# Shaping a nanobody against a CGNR zinc finger protein

The target is a CGNR zinc finger domain-containing protein from Actinomycetes, or possibly one domain of it. The site spans helices, strands and loops, mixing aromatic and charged side chains.

Target sequence: MTEDMCFHSHVDRLTDAAVALVNALTPGHAGGHPFEAPSGMALADAIVEALRRPDYATRPSLQDARLIAVCAAQARTVFEALEAGDTETAVGTVNRMLVDSDVRPCLYPASGGGHGLYFRGPDGSFGRSWAAGIAAGLAMAVDGDLGGRLGVCSAPLCDRVYLDASRSAHRRFCSTRCQSRVNSAARRRRRAEFARRPG

Starting nanobody: EVQLVESGGGLVQPGGSLRLSCAASGFTISGYVMAWFRQAPGKEREFVAESFTSRFTNYGASVVGRFTMSRDDSKNTVYLQMNSLRAEDTAVYYCAAHKPDGPYPGYDYWGQGTLVTVSS

Modelled complex:
């Protein structure tokens, strides 16, 4: 079985996009501070930045951006449910996302002579197609090996999500910044305990 | 600058035929998935046809057997031959394109559309 028949790279890319959108578009806490979701024009800008697609011919419309924000909130529910071991909620949420997006799976020619599996929305629009792609990506991740690699940051006052694509499979934090915060706090506690010891 | 320009729309009687063209500039269509979508008044935009190569084309269920999409790479143009036209084919027809370099959903580039009216 060769990698050109495997959906790993497509699932990884779509799941990475879901992580980026959840973290950019959903409120909560990031790195120890309150995080407010962007709105209006800032919402469209945040989507373009999160997807790392500066070469898009046009920005998403406000309608597309709002649809994607709804999808990001649904995706957050999937990450939270998986973190809590609540598979029923994760699967139900993914199924809702698949229905709402009206995802259209398609086969496309790939370089090298085979075909790749691709996901689009019913009208080809930016918003509905990304909604479909995220729904499909999360569905395949939850069904496959990536379900155990989806998580919510373990650092205090942070609820950003992550995909553990590393070989170590020990990721617990959304970023190295949050890992550094936890390590520094542990170091300060050890110093404080040592300083209280009799002399 | 990437542009897609549709042409060939117009008024045609039921049962008639019409050929749409979409001229591309700013990129070479041979590396792209090219597509036609349409939007009738008061309806959502819907898929009509898409072409990956000159010999591999998908069609929407409502047009299969009546419409034929083709490519002419030397003119950097795609076509939609519409036969056996019906009143429900009345719509603005849009050309779209995306580069299949990954699992990126959606079409990146869109034309302005050309109106097809099927009326007796």
């Amino acid at each position: 079985m060769t990698e050109d028949m495997c959906f790993h790279s497509h699932v990884d890319r779509l799941t990475d996009a879901a992580v980026a959108l959840v973290n950019a578009l959903t409120p909560g806490h990031a790195g120890g501070h309150p995080f407010e979701a962007p709105s209006g024009m800032a919402l469209a800008d945040a989507i373009v930045e999160a997807l790392r697609r500066p070469d898009y011919a046009t920005r998403p419309s406000l309608q597309d951006a709002r649809l994607i924000a709804v999808c990001a909130a649904q995706a957050r529910t999937v990450f939270e449910a998986l973190e809590a071991g609540d598979t029923e909620t994760a699967v139900g949420t993914v199924n809702r996302m698949l229905v709402d997006s009206d995802v259209r799976p398609c086969l496309y020619p790939a370089s090298g002579g085979g075909h790749g599996l691709y996901f689009r929305g019913p009208d080809g629009s930016f918003g509905r197609s990304w909604a479909a792609g995220i729904a499909a990506g999360l569905a395949m991740a939850v069904d496959g090996d990536l379900g155990g690699r989806l998580g919510v940051c373990s650092a205090p006052l942070c609820d950003r999500v992550y995909l553990d694509a590393s070989r170590s499979a020990h990721r617990r934090f959304c970023s190295t910044r949050c890992q550094s915060r936890v390590n520094s706090a542990a170091r300060r506690r050890r110093r404080a305990e040592f300083a209280r010891r009799p002399g | 600058e990437v542009q897609l320009v549709e042409s060939g729309g117009g008024l045609v009687q039921p049962g008639g035929s019409l050929r749409l063209s979409c001229a591309a500039s700013g990129f070479t269509i041979s590396g792209y998935v090219m597509a036609w979508f349409r939007q009738a008044p008061g309806k959502e935009r819907e898929f009509v046809a898409e072409s990956f190569t000159s010999r591999f084309t998908n069609y929407g269920a409502s047009v299969v057997g009546r419409f034929t999409m083709s490519r002419d790479d030397s003119k950097n143009t795609v076509y939609l031959q519409m036969n056996s036209l019906r009143a429900e084919d009345t719509a603005v027809y849009y050309c779209a394109a995306h580069k299949p370099d990954g699992p990126y959903p959606g079409y990146d580039y869109w034309g302005q559309g050309t109106l097809v009216t099927v009326s007796s």

Numbering runs sequentially along each chain and follows no antibody scheme. Initially, the binder's CDR3 loop lies against target H10, R13, L14 and W130, while binder V33 and F52 meet target Y108. Binder E44, E50 and D108 form salt bridges with target R128, R120 and R53, respectively.

All structures and outcomes here are computed predictions, untested at the bench. Each variant is built on the best design so far, called the baseline.

## 1. P103F

What happens when P103F puts an aromatic ring into CDR3?

Result: The predicted effect is positive, and this becomes the baseline. The proline touched target H10, R13 and L14. Phenylalanine keeps these neighbors and also reaches target W130, probably burying more nonpolar surface. Nearby, binder D101 gains a salt bridge to target R53.

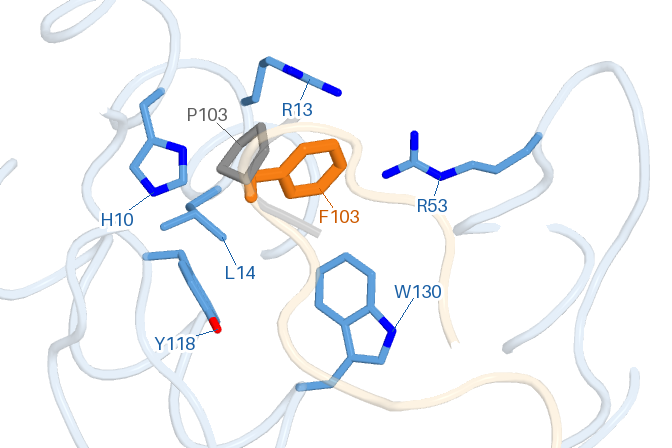
P103F, with the old side chain in gray, the new in orange, and target residues including H10, R13, L14 and W130 in blue. Here and below, any dashes link polar atoms that lie close in one sampled model; the text follows the consensus of the predictions, so the two can differ.

## 2. P105A/Y107M

How does the loop respond to P105A/Y107M?

Result: The modelled interface improves, and both swaps stay. Binder P105 rested against target Y118, F119 and R120. Alanine, which has the backbone NH that proline lacks, keeps the Y118 contact and forms a backbone hydrogen bond with F119. Binder M107 retains the tyrosine's backbone bond to target G124 and adds contact with target R120. Either swap could be responsible.

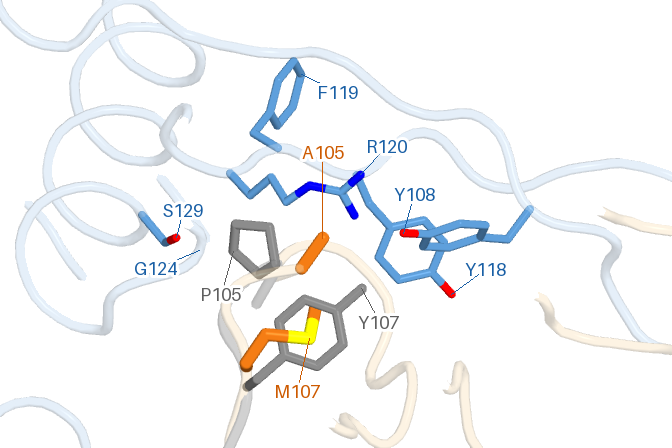
P105A/Y107M beside target Y118, F119, R120 and G124.

## 3. D101S/G102D

What if D101S/G102D moves a negative charge one position along?

Result: This variant comes out ahead in the prediction and takes over as baseline. The salt bridge to target R53 passes from binder position 101 to D102, which also touches target Y56, while the backbone of binder S101 bonds to R53. The glycine's backbone bonds to target H10 and Y118 disappear. The pose shifts too, bringing binder F103 against target C106, Y108 and Y118, so the gain may reflect the whole rearrangement.

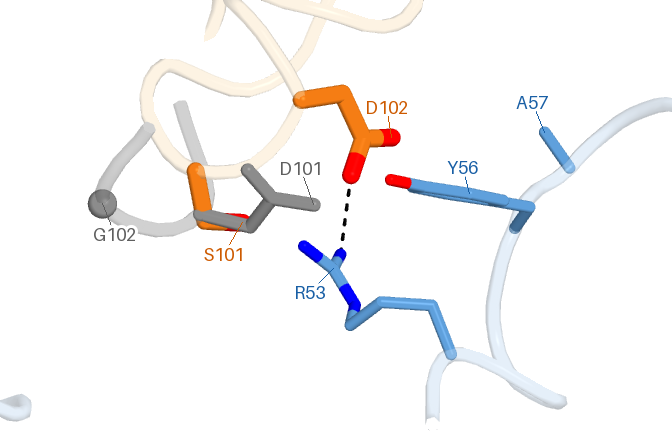
D101S/G102D near target R53, Y56 and A57, with the old binder overlaid on the new pose.

## 4. F52V/F103W

F52V/F103W shrinks one side chain and enlarges another. Where does the balance fall?

Result: The pair is disfavored by the calculation and is dropped. Binder V52 keeps contact with target P109 and adds Y108. Binder F103 sat among target C106, Y108, Y118, F119 and R120, whereas tryptophan lies against target W130 instead. The larger ring may not fit the same space, though this variant cannot separate the two swaps.

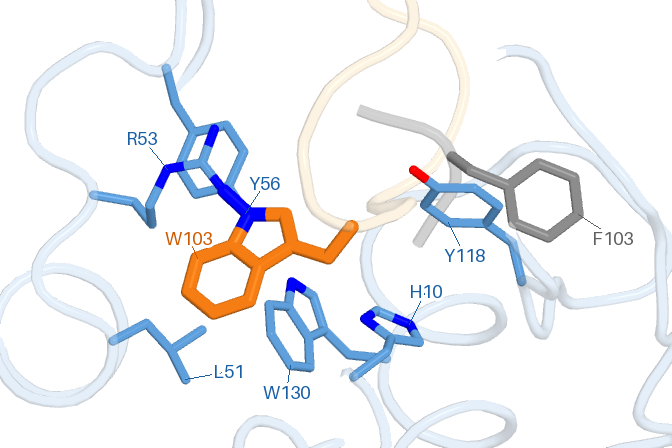
F103W with target H10, Y56, Y118 and W130, the old binder superimposed on the new pose.

## 5. S30R/D102T

What comes of S30R/D102T, which adds a positive charge and removes a negative one?

Result: The variant is expected to be a stronger binder, and both swaps carry forward. Binder position 102 gives up its salt bridge to target R53, keeps target Y56 and now touches target D55. A neutral threonine may suit that acidic neighbor better. Neither serine nor arginine at binder position 30 makes lasting contact, so any contribution from it is unexplained.

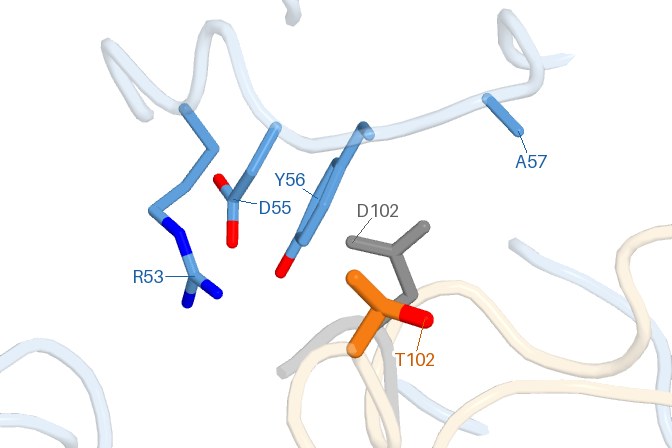
D102T among target R53, D55, Y56 and A57.

## 6. E50A/S101P

How does E50A/S101P fare, trimming CDR2 and stiffening CDR3?

Result: It falls far behind in the prediction, and the baseline stands. The variant cannot be placed reliably on the target, so its contacts are unknown. In the baseline, binder E50 pairs with target R120, and the backbone of binder S101 bonds to target R53. Alanine cannot form that salt bridge, and proline may distort the loop.

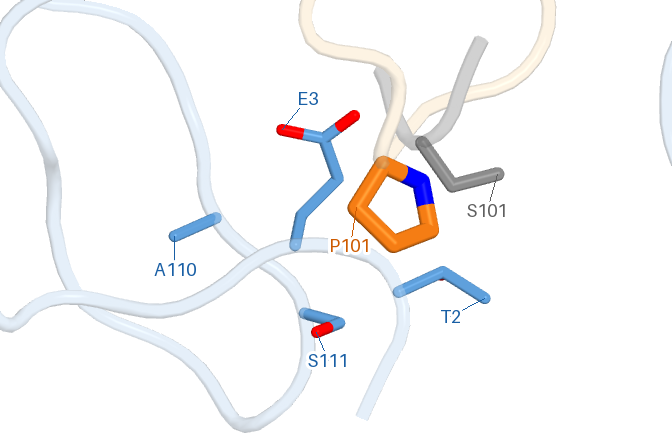
S101P, with the variant overlaid on the earlier pose and target T2, E3, A110 and S111 drawn.

## 7. Y104P/D108E

What follows from Y104P/D108E, which introduces a proline and lengthens an acid?

Result: The modelled interface deteriorates, so neither swap is kept. Binder Y104 hydrogen-bonded to target H10 and the backbone of F119, while nestling against target L14, Y118, W130 and G133. Proline preserves some of that packing but none of the hydrogen bonds. Binder D108 rested on target A57, which glutamate only grazes.

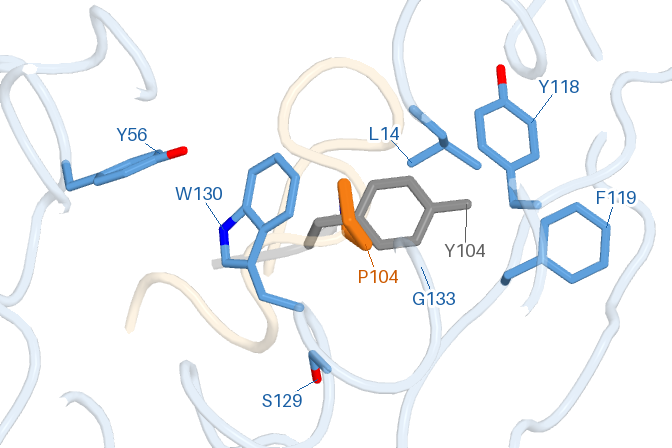
Y104P with target L14, Y118, F119, W130 and G133.

## 8. Y104N

What does Y104N, a smaller polar side chain, do on its own?

Result: This variant is expected to be a much weaker binder and is set aside. Asparagine retains the hydrogen bonds to target F119 and W130, but loses the bond to target H10 and the packing against H10, L14, Y118 and G133. The tyrosine's reach and ring surface both appear to matter in this largely hydrophobic pocket.

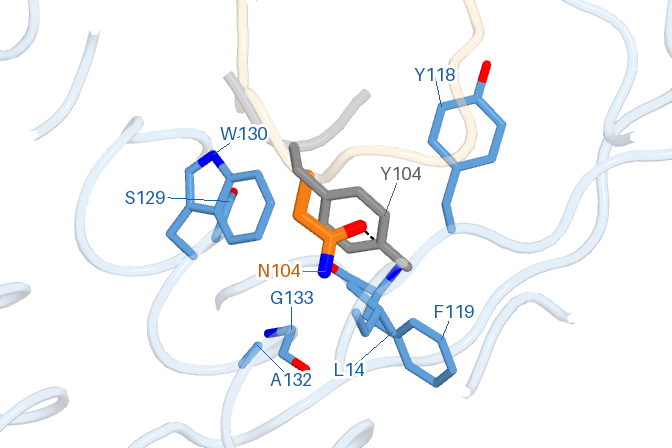
Y104N alongside target L14, Y118, F119 and W130.

## 9. F56H/T102Q

Which way does F56H/T102Q move the design?

Result: The predicted effect is strongly negative, leaving the baseline in place. Binder F56 covered target Y108, P109 and H115. Histidine keeps only P109 of these, although it bonds to the backbone of target L107. Binder Q102 loses the threonine's hold on target D55 and Y56, and the pose shifts. Lost packing at either position could explain the drop.

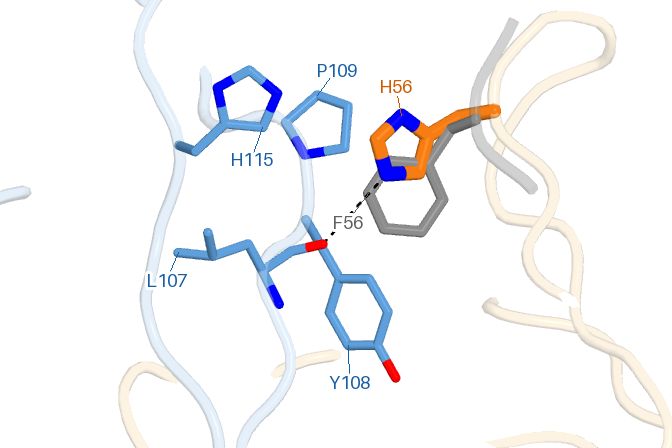
F56H next to target L107, Y108, P109 and H115.

## 10. F52V

What does F52V do without a partner swap?

Result: It comes out behind in the prediction, so phenylalanine stays. Valine touches target Y108 as well as P109, where phenylalanine touched only P109. However, binder V33 and H98 both lose their contacts with target Y108, suggesting that the cost is paid by neighboring residues. F52V may therefore account for some or all of the decline in variant 4.

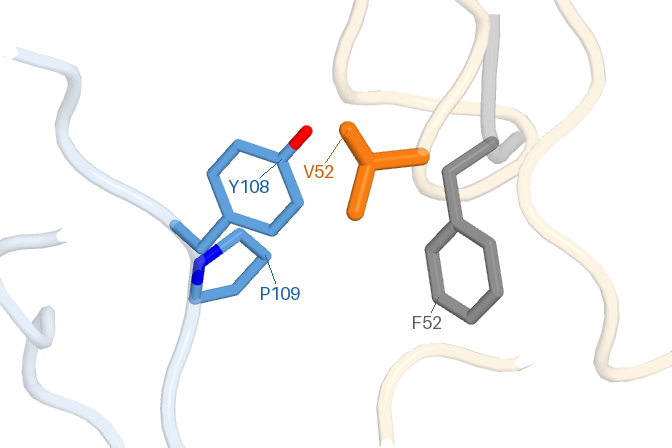
F52V with target Y108 and P109.

## 11. S101D/Y104P

What if S101D/Y104P pairs the original aspartate with a proline?

Result: The calculation heavily disfavors this combination, and it is discarded. Binder D101 trades the serine's backbone bond to target R53 for a salt bridge and adds a backbone bond to target Y118. Binder P104 again loses the tyrosine's bonds to target H10 and F119. The added charge pair apparently cannot offset the losses.

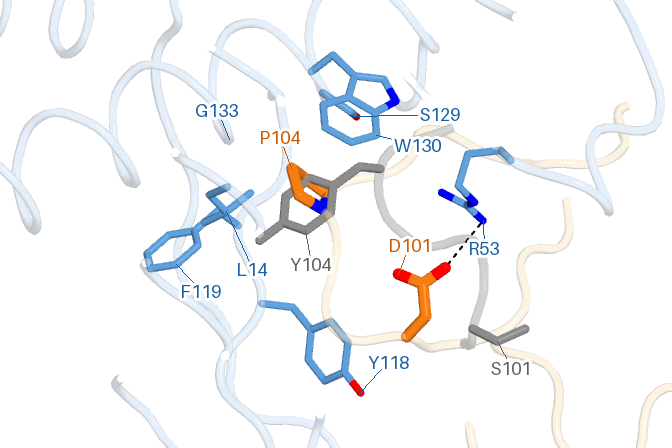
S101D/Y104P near target L14, R53, Y118, F119 and W130.

## 12. D108E

How does D108E behave alone?

Result: The predicted effect is essentially neutral, and the baseline keeps aspartate. Either acid rests against target A57, so the extra methylene seems tolerated. This points to Y104P as the likelier cause of the decline in variant 7.

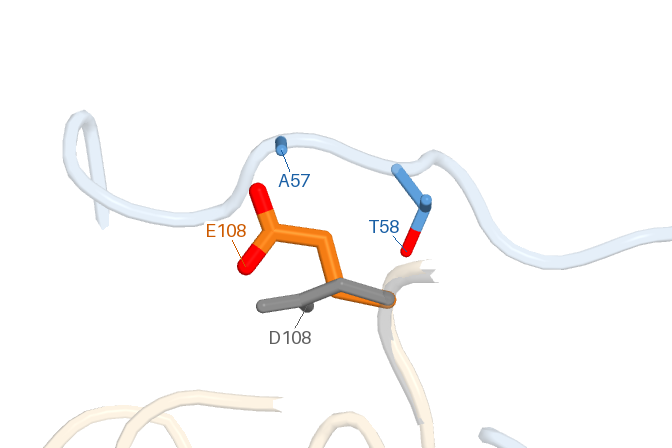
D108E beside target A57 and T58.

## 13. F52M/D108N

What happens when F52M/D108N replaces a ring with a flexible chain and an acid with an amide?

Result: The modelled interface deteriorates sharply, and neither swap is adopted. Like valine, binder M52 touches target Y108 in addition to P109, and binder H98 again loses its hydrogen bond to target Y108. Binder position 108 moves from target A57 to Y56. The resemblance to F52V suggests that the ring helps position its neighbors, but the lost charge may also matter.

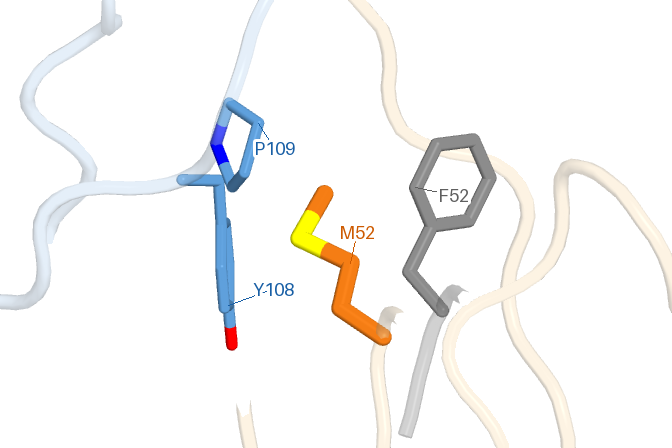
F52M against target Y108 and P109.

## 14. A105L/M107Y

How does the site respond to the larger side chains of A105L/M107Y?

Result: The variant lands far behind in the prediction, so the baseline is unchanged. Binder A105 lies against target Y56 and F126 in the baseline, whereas leucine meets target Y118 and F119 in a shifted pose. Binder Y107 preserves the backbone bond to target G124. Leucine may compete for surface used by binder F103 and Y104, though its effect is not isolated.

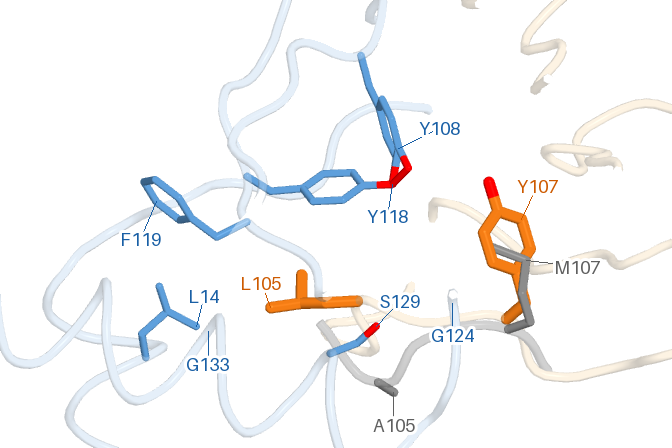
A105L/M107Y with target Y118, F119 and G124, the old binder overlaid on the new pose.

## 15. H98Q/Y104P

What does H98Q/Y104P do to the interface?

Result: A much weaker binder is expected, and the baseline is retained. No dependable pose emerges, so only the old contacts offer clues. Binder H98 both hydrogen-bonded to and lay against target Y108, while binder Y104 filled the pocket by target H10 and W130. Changing both may leave CDR3 poorly anchored.

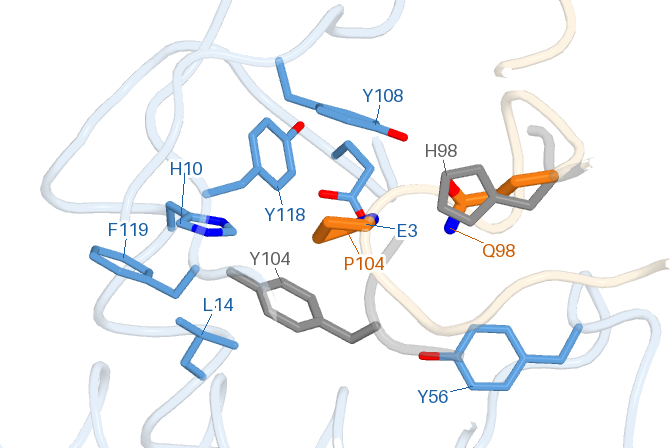
H98Q/Y104P, with the variant superimposed on the earlier pose near target H10, Y108, Y118 and F119.

## What the predictions favor

The best design carries S30R/D101S/G102T/P103F/P105A/Y107M, accumulated through variants 1, 2, 3 and 5. It comes out far ahead of the start in the prediction, with a confidently modelled interface.

Final sequence: EVQLVESGGGLVQPGGSLRLSCAASGFTIRGYVMAWFRQAPGKEREFVAESFTSRFTNYGASVVGRFTMSRDDSKNTVYLQMNSLRAEDTAVYYCAAHKPSTFYAGMDYWGQGTLVTVSS

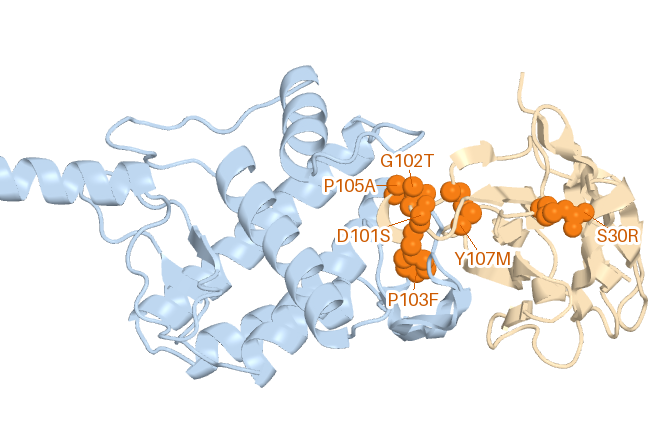
The whole final complex, with the target in pale blue, the binder in pale orange and side chains that differ from the start as orange spheres.

The predictions favor two aromatic anchors in CDR3. Binder F103 lies across the target strands around Y108 and Y118, while binder Y104 combines packing with hydrogen bonds among target H10, F119 and W130. A neighboring group of binder rings, F52, F56 and H98, covers target Y108 and P109. Single swaps support F103, Y104 and F52, while the case for F56 and H98 rests on paired swaps.

Around these anchors, the favored design has small, neutral residues at binder positions 101, 102 and 105, and methionine at 107, all introduced in pairs. It retains the salt bridges from binder E44 and E50 to target R128 and R120, along with framework contacts to target D123 and G124. Binder position 108 accepts either acid.

The calculations argue against replacing binder Y104 or F52. More tentatively, they discourage removing the acid at 50, placing proline at 101, or adding bulk at 102 and 105. Above all, they favor keeping the binder's rings seated, since a new contact often comes at the expense of existing ones nearby.